# Residue-level determinants of a nanobody interface on dihydroneopterin aldolase

## The binding site

The target was dihydroneopterin aldolase from Haloferula, an enzyme of folate biosynthesis. The binder was a nanobody; both chains were numbered sequentially.

Target sequence: MSAAWIHVRGLEVSTRIGVPDEERAQPQALKVDLDMKPAASFSEMADEVARTIDYHAVSLAVEKLAAAGERKLVETLADEIADLVLGEFGAVVVRVKIRKFILPQTEWVGVSVEKERS

Starting nanobody sequence: QVKLEESGGGLVQAGGSLRLSCAASGSTDSIYEMGWFRQAPGKEREFVADIFLKVGLAYYADSVKGRFTIYRDNYKNTVYLQMNSLKPEDTAVYYCNAGRRFSYSSYWGQGTQVTVSS

Structure prediction before any mutation:
């Protein structure tokens, strides 16, 4: 398993999420960070796009996933994003961090998850 | 290159059902998701439903959730949109769309007309 990582930092998504019904009535902005480990090392990719993880397509897919429907827990969204990156985009390991800006006494609250391809 | 061919549109009474199909042909390994958008006369094209081809995760616009179901065939080259409990406001041209790997563009079908009479 290579030491290579591909990163997305600060991806803004718009999503209806939260336990109170009124919180879900309007979309809120969250920030998503991804760490994605490809199956190949960078040298093994040999400058071939098919050998890497498409961080642009991933970012678009995550934006779409977050925008669709609604959820009570940010944990649910984080788990869904992790499964998408592993199953659709071919990462062997993914780390997902989501920041939520709902508590005015904090800079943010959030969750993170790390999953491996089975 | 991928070509998308829609079928299954037509005229139906309110409360009725239709099933749309979109078949992808050509270099289909280059796409990661397929779905449907619609455009009524004088309105902007709007998202309806989408499905990630490898993992099978589906998501829907709020206006169709619970009434429409998107699913894919075993070869993951054809997607279907089952439309139940149709309303006159569902009247539109329905376009198949496929998200491309490693591209800023997507593939579009030519559209199929759905007309729901009151």
């Amino acid at each position: 398993m290579s030491a290579a990582w591909i990163h997305v930092r600060g991806l803004e998504v718009s999503t209806r999420i939260g336990v109170p019904d009124e919180e879900r009535a309007q979309p809120q902005a969250l920030k998503v960070d991804l760490d994605m480990k490809p199956a190949a090392s960078f040298s093994e990719m040999a400058d071939e796009v098919a050998r890497t993880i498409d961080y642009h397509a991933v970012s678009l897919a995550v934006e779409k996933l977050a925008a669709a429907g609604e959820r009570k827990l940010v944990e649910t969204l984080a788990d869904e994003i992790a499964d998408l990156v592993l199953g659709e985009f071919g990462a062997v390991v993914v780390r997902v961090k989501i920041r939520k800006f709902i508590l005015p006494q904090t800079e943010w609250v959030g969750v993170s998850v790390e999953k491996e391809r089975s | 290159q991928v070509k998308l061919e829609e079928s299954g549109g037509g005229l139906v009474q309110a409360g009725g059902s239709l099933r749309l199909s979109c078949a992808a042909s050509g270099s289909t390994d280059s796409i990661y998701e397929m779905g449907w958008f619609r455009q009524a006369p004088g309105k902007e094209r709007e998202f309806v439903a989408d499905i990630f081809l490898k993992v099978g995760l589906a998501y829907y616009a709020d206006s169709v959730k619970g009434r429409f179901t998107i699913y894919r065939d075993n070869y993951k080259n054809t997607v279907y949109l089952q439309m139940n409990s149709l309303k006159p406001e569902d009247t539109a041209v329905y376009y198949c769309n496929a998200g491309r790997r490693f591209s800023y563009s997507s593939y579009w079908g030519q559209g199929t007309q759905v007309t729901v009479s009151s």

All structures and binding effects described here were computed, not measured, and may be wrong.

The modelled site combined helical target residues, among them Ala57, Ala61, Lys64, Leu84 and Glu88, with loop residues including Thr52, Asp54, Ala68 and Phe89. It was therefore largely nonpolar, with charges at Lys64, Asp54 and Glu88. In the starting nanobody, Tyr32 and Glu33 of CDR1 met Ala57, Phe89 and Lys64. Phe52, Lys54, Val55 and Tyr59 of CDR2 covered the helical face, while Arg101, Phe102 and Tyr104 of CDR3 reached Glu88, the loop at Asp54, and His56. Each mutant below was compared with the parent sequence, meaning the best design up to that point.

## CDR3 and CDR1 around Asp54 and Phe89

The first mutant combined aspartate 50 to asparagine, phenylalanine 102 to leucine and tyrosine 104 to methionine. In the parent, Asp50 lay only at the margin of target Lys64, Phe102 packed against target Val49, Thr52 and Asp54 with a backbone hydrogen bond to Asp54, and Tyr104 covered His56. The mutant was predicted likely to bind less avidly than the parent sequence, which was retained. No reliable placement was obtained for the new side chains. Loss of aromatic surface at two positions may have contributed, but the three effects could not be separated.

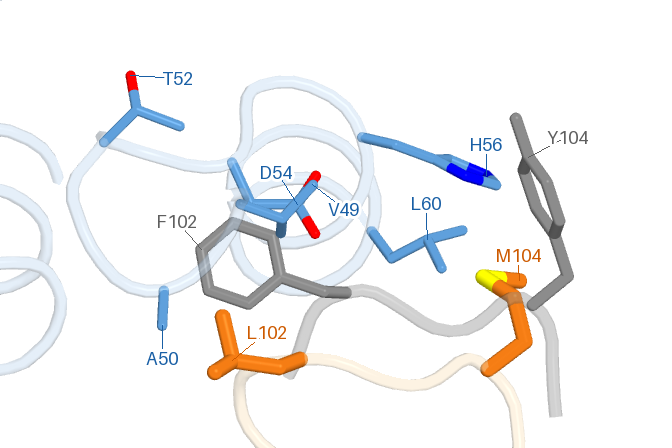
Phenylalanine 102 to leucine and tyrosine 104 to methionine near target Val49, Asp54 and His56, with the old side chains in gray, the new ones in orange and the target in blue. Here and below, any dashes link polar atoms that lie close in one sampled model; the text goes by what most predictions agree on, which may be fewer bonds.

The next mutant carried tyrosine 32 to isoleucine alone. The tyrosine had packed against target Ala57 and Phe89. The computed verdict was detrimental, and the parent sequence stood. The isoleucine had no dependable modelled position. Since it was nonpolar too, hydrophobicity alone was apparently not enough here; the missing aromatic ring is a plausible reason.

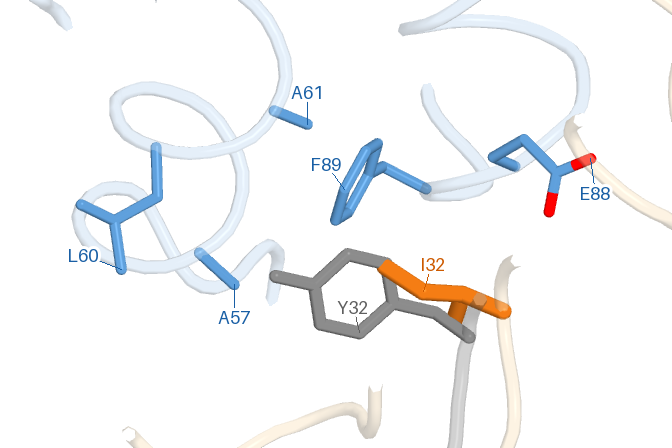
Tyrosine 32 to isoleucine beside target Ala57 and Phe89.

Arginine 101 to leucine was also tested alone. The arginine side chain had formed a salt bridge with target Glu88 and a hydrogen bond to that residue's backbone. The predicted effect on binding, judged against the parent sequence, was an improvement, and Leu101 was carried forward. The leucine gave up both polar contacts and packed against Phe89 instead, which suggests that a nonpolar side chain suited this aromatic neighbour better than a charged one.

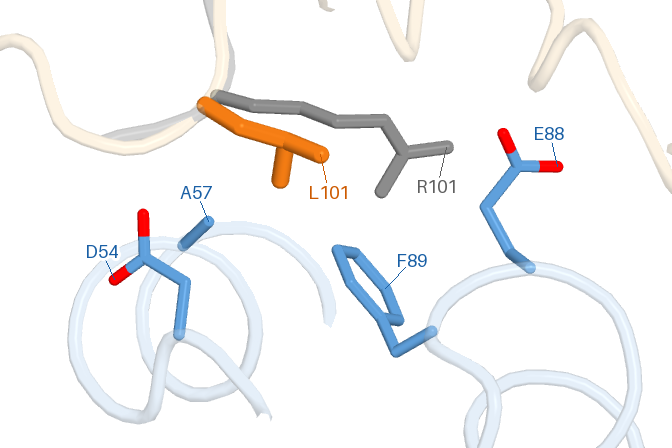
Arginine 101 to leucine near target Glu88 and Phe89.

## The three loops around Glu88 and Phe89

Leucine 53 to phenylalanine was then combined with leucine 101 to proline. In the new parent, the backbone of Leu53 hydrogen-bonded to target Glu88, and Leu101 lay against Phe89. Interaction with the target was predicted to be strongly disfavoured, and neither mutation was kept. Neither new residue was confidently placed. Proline is nonpolar but conformationally restricted, which may have mattered in the loop, although the larger residue at 53 could equally have been responsible.

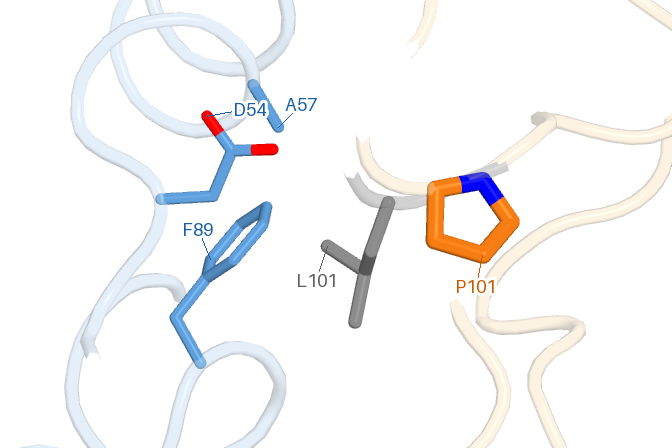
Leucine 101 to proline near target Asp54, Ala57 and Phe89.

Another triple mutant comprised tyrosine 32 to methionine, glutamate 33 to tryptophan and phenylalanine 102 to lysine. Tyr32 had contacted target Ala57, Glu88 and Phe89; Glu33 had held a salt bridge with Lys64; Phe102 had kept its contacts with Val49, Thr52 and Asp54. Predicted binding was much weaker, so the parent sequence was unchanged. The model offered no trustworthy contacts for the replacements. Removal of the negative charge facing Lys64 was one likely cost among several.

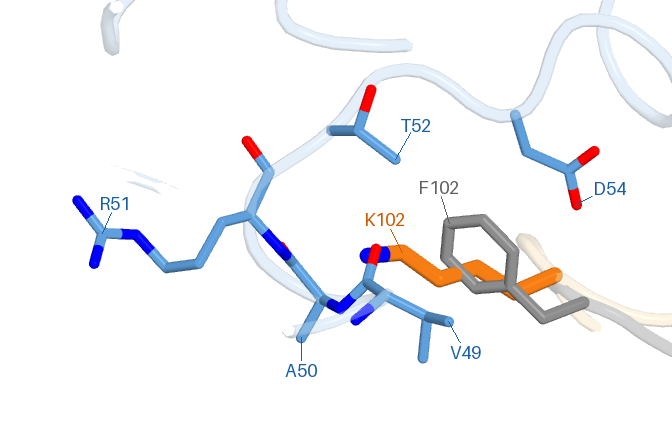
Phenylalanine 102 to lysine, laid onto the earlier design's pose, near target Val49, Thr52 and Asp54.

The following mutant joined tyrosine 32 to phenylalanine, lysine 54 to arginine and leucine 101 to arginine. Tyr32 had lain against target Ala57, Glu88 and Phe89, Lys54 had packed on Glu88 and hydrogen-bonded to it through its backbone, and Leu101 had covered Phe89. This mutant was predicted likely to bind far less avidly than the parent sequence, which remained in place. No contact could be assigned with confidence. The return of arginine at 101 agreed with the earlier preference for leucine, but the other two changes may have contributed.

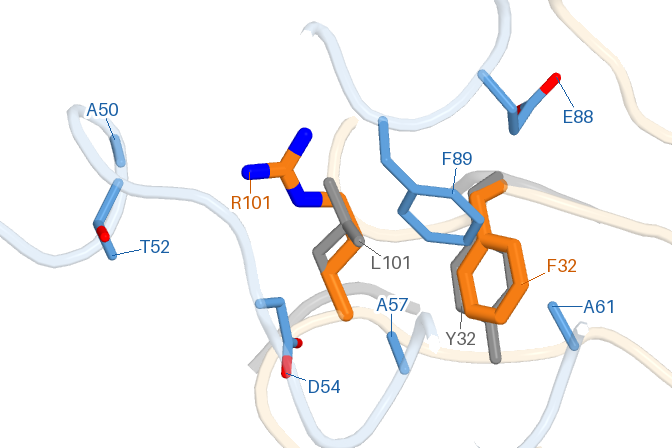
Tyrosine 32 to phenylalanine and leucine 101 to arginine around target Ala57, Glu88 and Phe89.

Tyrosine 32 to leucine, leucine 53 to glutamine and serine 103 to histidine were introduced together. Tyr32 had the same three target neighbours as before, Leu53 supplied its backbone hydrogen bond to Glu88, and Ser103 was only marginally in contact with His56. The computed verdict was strongly detrimental, and all three were discarded. The mutant's interface was not resolved confidently. Loss of the aromatic ring at 32 was again a possible reason, though not an isolated one.

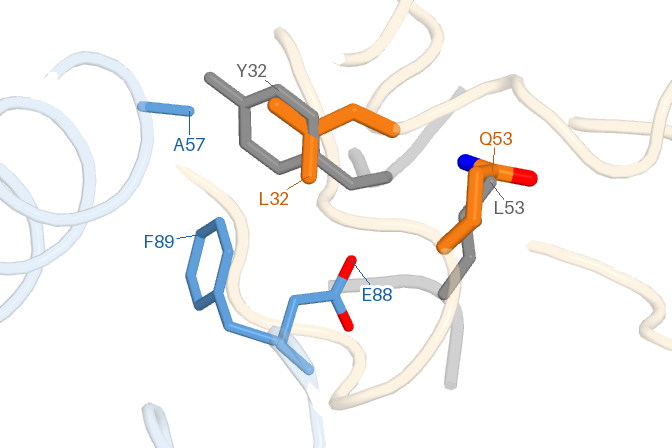
Tyrosine 32 to leucine and leucine 53 to glutamine near target Ala57, Glu88 and Phe89.

A double mutant paired leucine 53 to alanine with phenylalanine 102 to glutamate. The parent residues had provided, respectively, the backbone hydrogen bond to target Glu88 and the packing on Val49, Thr52 and Asp54, with a further backbone hydrogen bond to Asp54. The predicted effect on binding, relative to the parent sequence, was a large reduction, and the parent was kept. The altered loops had no well-defined modelled contacts. A negative charge placed near Asp54 would be expected to be unfavourable.

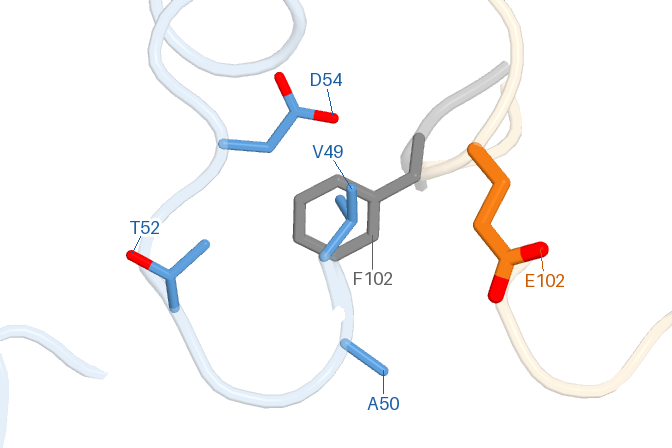
Phenylalanine 102 to glutamate near target Val49, Thr52 and Asp54.

Tyrosine 32 to glutamate, leucine 53 to tryptophan and phenylalanine 102 to methionine formed the next combination. The residues replaced had touched target Ala57, Glu88 and Phe89 from position 32, Glu88 through the backbone of 53, and Val49, Thr52 and Asp54 from 102. Interaction was predicted to be heavily disfavoured, leaving the parent sequence as it was. Again, no replacement was placed reliably. Glutamate at 32 would have put like charge near Glu88, a probable but unisolated penalty.

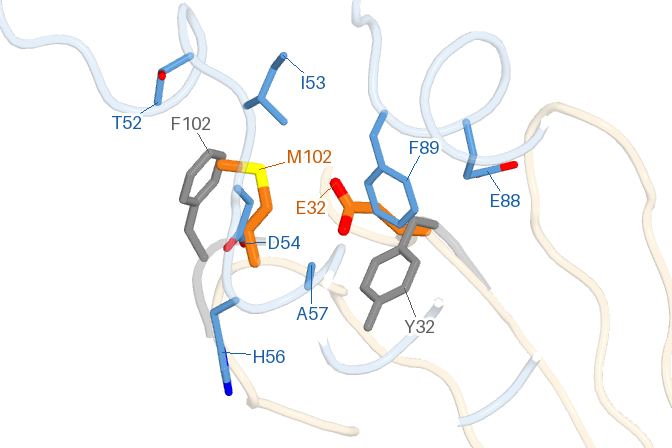
Phenylalanine 102 to methionine and tyrosine 32 to glutamate, laid onto the earlier design's pose, near target Asp54, Glu88 and Phe89.

## His56, the helical face and Lys64

Tyrosine 104 to arginine was examined by itself. The tyrosine had packed against target His56. Predicted binding was about the same, and the parent sequence, still with Tyr104, was retained. The arginine made only slight contact with His56, and a salt bridge between binder Asp62 and target Arg16 disappeared. Position 104 therefore seemed tolerant of a large polar side chain.

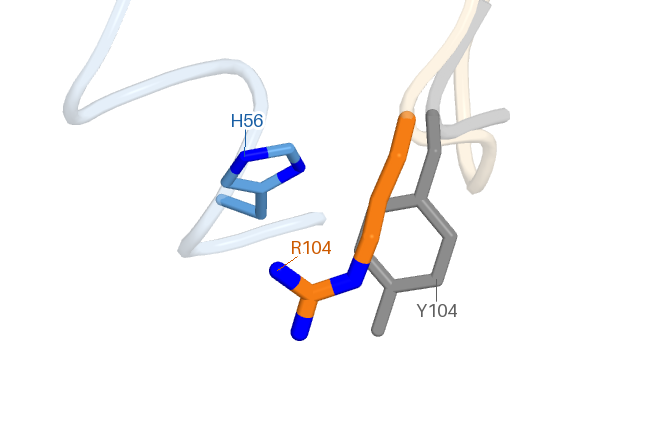
Tyrosine 104 to arginine beside target His56.

Phenylalanine 52 to histidine was combined with tyrosine 104 to methionine. Phe52 had packed on target Ala61, Leu84 and Glu88, and Tyr104 on His56. The double mutant was predicted likely to bind far less avidly than the parent sequence and was not adopted. Neither side chain had a confident position. Histidine is more polar than phenylalanine and may have suited Ala61 and Leu84 poorly, but methionine 104 remained a possible contributor.

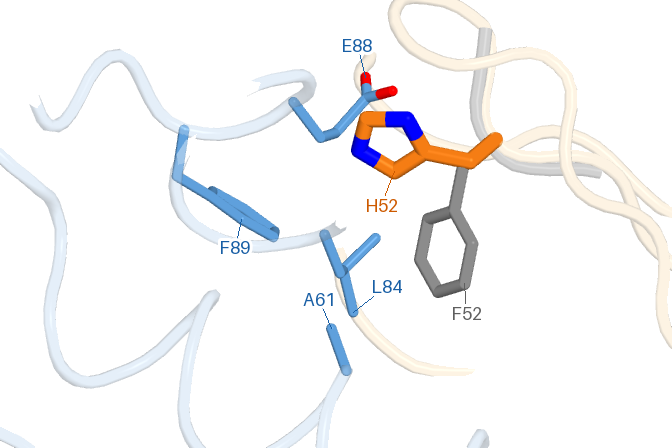
Phenylalanine 52 to histidine, laid onto the earlier design's pose, near target Ala61, Leu84 and Glu88.

Glycine 99 to lysine and serine 106 to aspartate were introduced together in CDR3. Neither original residue had a steady target contact. The computed verdict was beneficial, and both mutations entered the parent sequence. Lys99 only skirted target Lys64, and Asp106 still touched nothing. Elsewhere, Asp50 gained a salt bridge with Lys64 and Leu101 gained packing on Asp54, while the Asp62 to Arg16 salt bridge was lost. These contacts did not settle the cause, nor which mutation mattered.

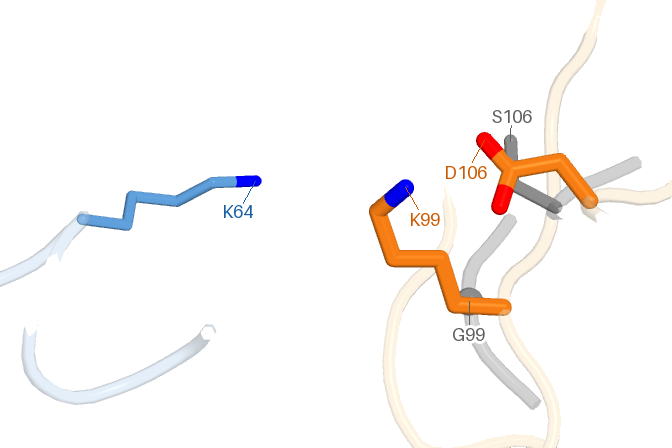
Glycine 99 to lysine and serine 106 to aspartate in the region of target Lys64.

## The Asp54 loop and the aromatic contacts

Lysine 54 to arginine was paired with phenylalanine 102 to aspartate. Lys54 had packed on target Glu88 and bonded to it through its backbone; Phe102 had filled the space by Val49, Thr52 and Asp54. The predicted effect on binding was a large reduction, and the parent sequence was unaltered. Here the contacts were resolved. Arg54 kept those of the lysine and added a side-chain hydrogen bond to the backbone of Glu88, whereas Asp102 kept its backbone bond to Asp54 but lost the packing on Thr52 and Asp54. The shrunken, like-charged residue at 102 was the likelier cause.

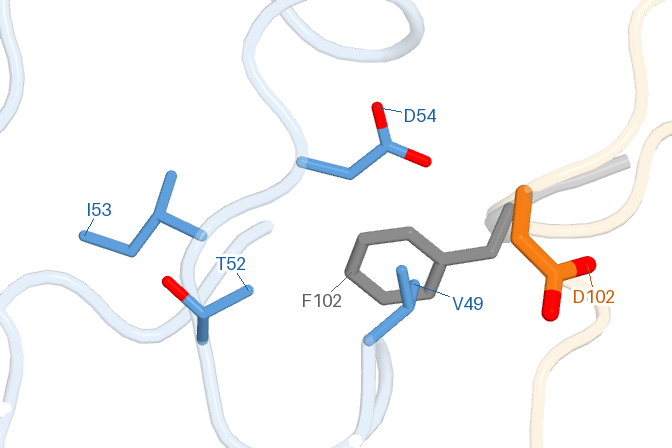
Phenylalanine 102 to aspartate near target Val49, Thr52 and Asp54.

The next mutant contained tyrosine 32 to glutamine, phenylalanine 52 to leucine and leucine 101 to isoleucine. Tyr32 had met target Ala57, Glu88 and Phe89, Phe52 had met Ala61, Lys64, Leu84 and Glu88, and Leu101 had met Asp54 and Phe89. Interaction was predicted to be strongly disfavoured, and none of the changes was kept. No confident contacts replaced the old ones. Two aromatic rings had been removed at once, a plausible reason for the loss.

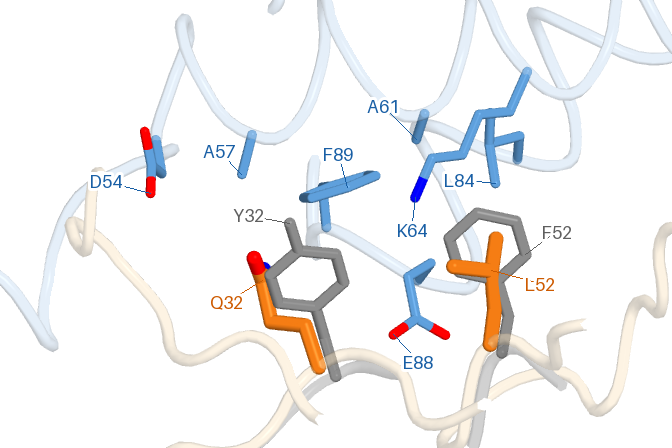
Phenylalanine 52 to leucine and tyrosine 32 to glutamine near target Ala57, Leu84 and Phe89.

Tyrosine 32 to methionine and phenylalanine 52 to leucine were then tested as a pair, replacing the same contacts at those two positions. Predicted binding was much weaker, and the parent sequence stayed. The new side chains could not be placed reliably. Both were nonpolar, so the loss again hinted at a need for aromatic character, without showing which position weighed more.

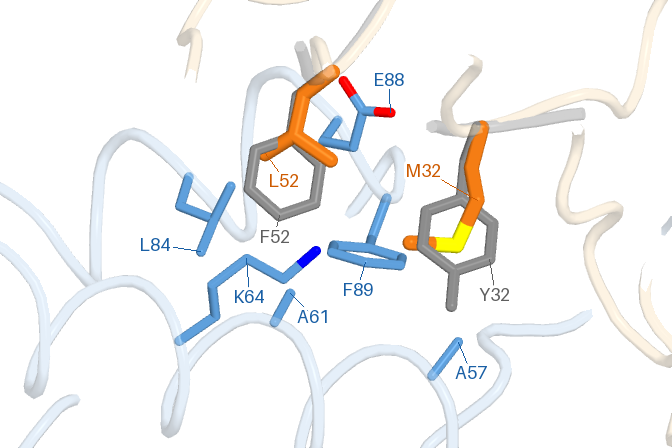
Phenylalanine 52 to leucine and tyrosine 32 to methionine near target Ala57, Leu84 and Phe89.

## Position 50 and its surroundings

Aspartate 50 to serine, alanine 58 to threonine and tyrosine 104 to arginine were combined. Asp50 had formed a salt bridge with target Lys64, Ala58 had no steady contact, and Tyr104 had packed on His56. The triple mutant was predicted likely to bind more avidly than the parent sequence, and all three mutations were carried forward. Ser50 hydrogen-bonded to Lys64, Thr58 made no steady contact, Arg104 only grazed His56, and Phe52 gained packing on Phe89. That added aromatic contact may have helped, but no single mutation could be credited.

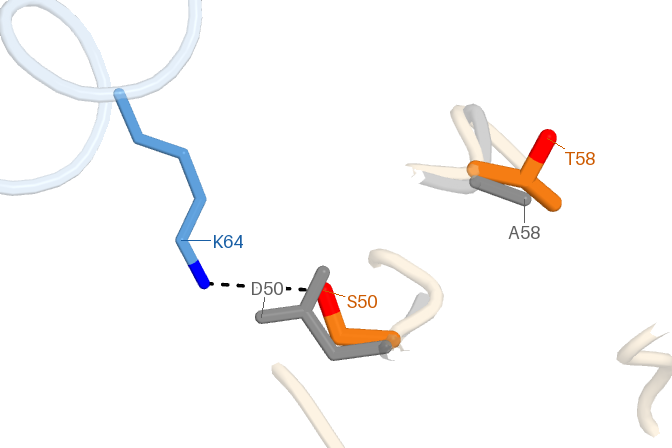
Aspartate 50 to serine and alanine 58 to threonine near target Lys64.

Serine 50 to proline was combined with phenylalanine 102 to leucine. Ser50 had hydrogen-bonded to target Lys64, and Phe102 had retained its packing on Val49, Thr52 and Asp54. The computed verdict was strongly detrimental, and the parent sequence was kept. Neither replacement had a confident position. Proline's side chain cannot hydrogen-bond to Lys64, which offered one possible reason alongside the lost ring at 102.

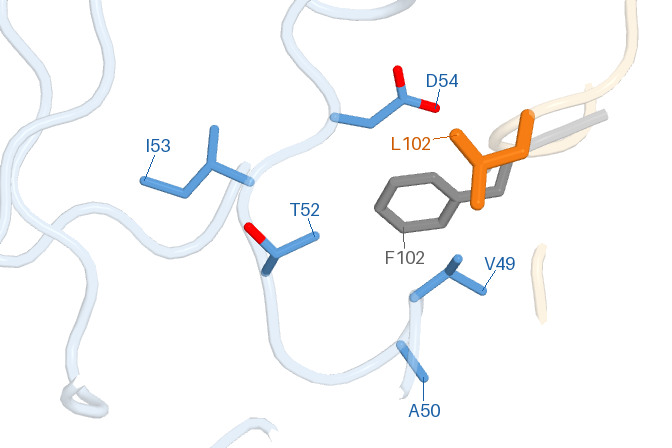
Phenylalanine 102 to leucine near target Val49, Thr52 and Asp54.

The best design overall thus carried serine 50, threonine 58, lysine 99, leucine 101, arginine 104 and aspartate 106, and was predicted to bind far better than the starting nanobody.

Best nanobody sequence: QVKLEESGGGLVQAGGSLRLSCAASGSTDSIYEMGWFRQAPGKEREFVASIFLKVGLTYYADSVKGRFTIYRDNYKNTVYLQMNSLKPEDTAVYYCNAKRLFSRSDYWGQGTQVTVSS

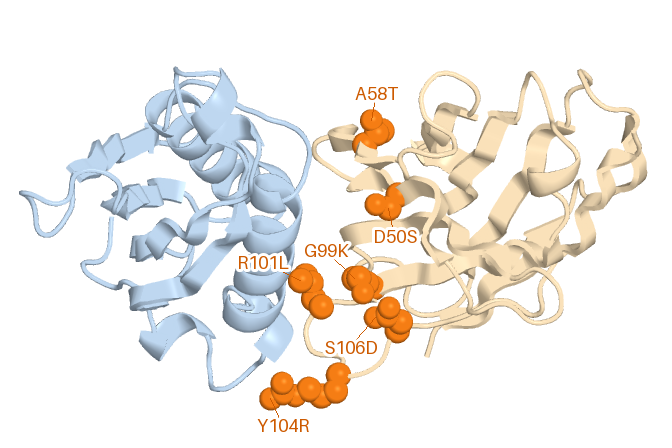
The whole complex, with the target in pale blue, the binder in pale orange and the side chains that differ from the start as orange spheres.

## What this target favoured in a binder

The predictions favoured an aromatic core flanked by a few polar contacts. At binder position 32, tyrosine against target Ala57, Glu88 and Phe89 was preferred; isoleucine alone was worse, and every other replacement fell within a losing combination. Phenylalanine at 102, by Val49, Thr52 and Asp54, and at 52, by Ala61, Leu84, Glu88 and Phe89, was never improved upon, although neither was tested in isolation. Acidic residues at 102 looked especially unsuitable beside Asp54.

Position 101 favoured leucine against Phe89. Arginine was inferior there even with its salt bridge to Glu88, so an added charge pair was no guarantee of gain. Lys64 was best met by Glu33 and a small polar serine at 50, though the benefit of that serine was not separated from its companions. Around Glu88, the backbone bonds from Leu53, Lys54 and Val55 were worth preserving; substitutions at 53 and 54 appeared only in losing combinations, so their own costs remain uncertain.

Position 104 tolerated arginine, whereas methionine occurred only in poorer combinations. Lysine 99 and aspartate 106 accompanied a gain that their contacts did not explain. The predictions therefore favoured keeping the aromatic residues at 32, 52 and 102, placing a nonpolar leucine at 101, and confining polar variation to the margins.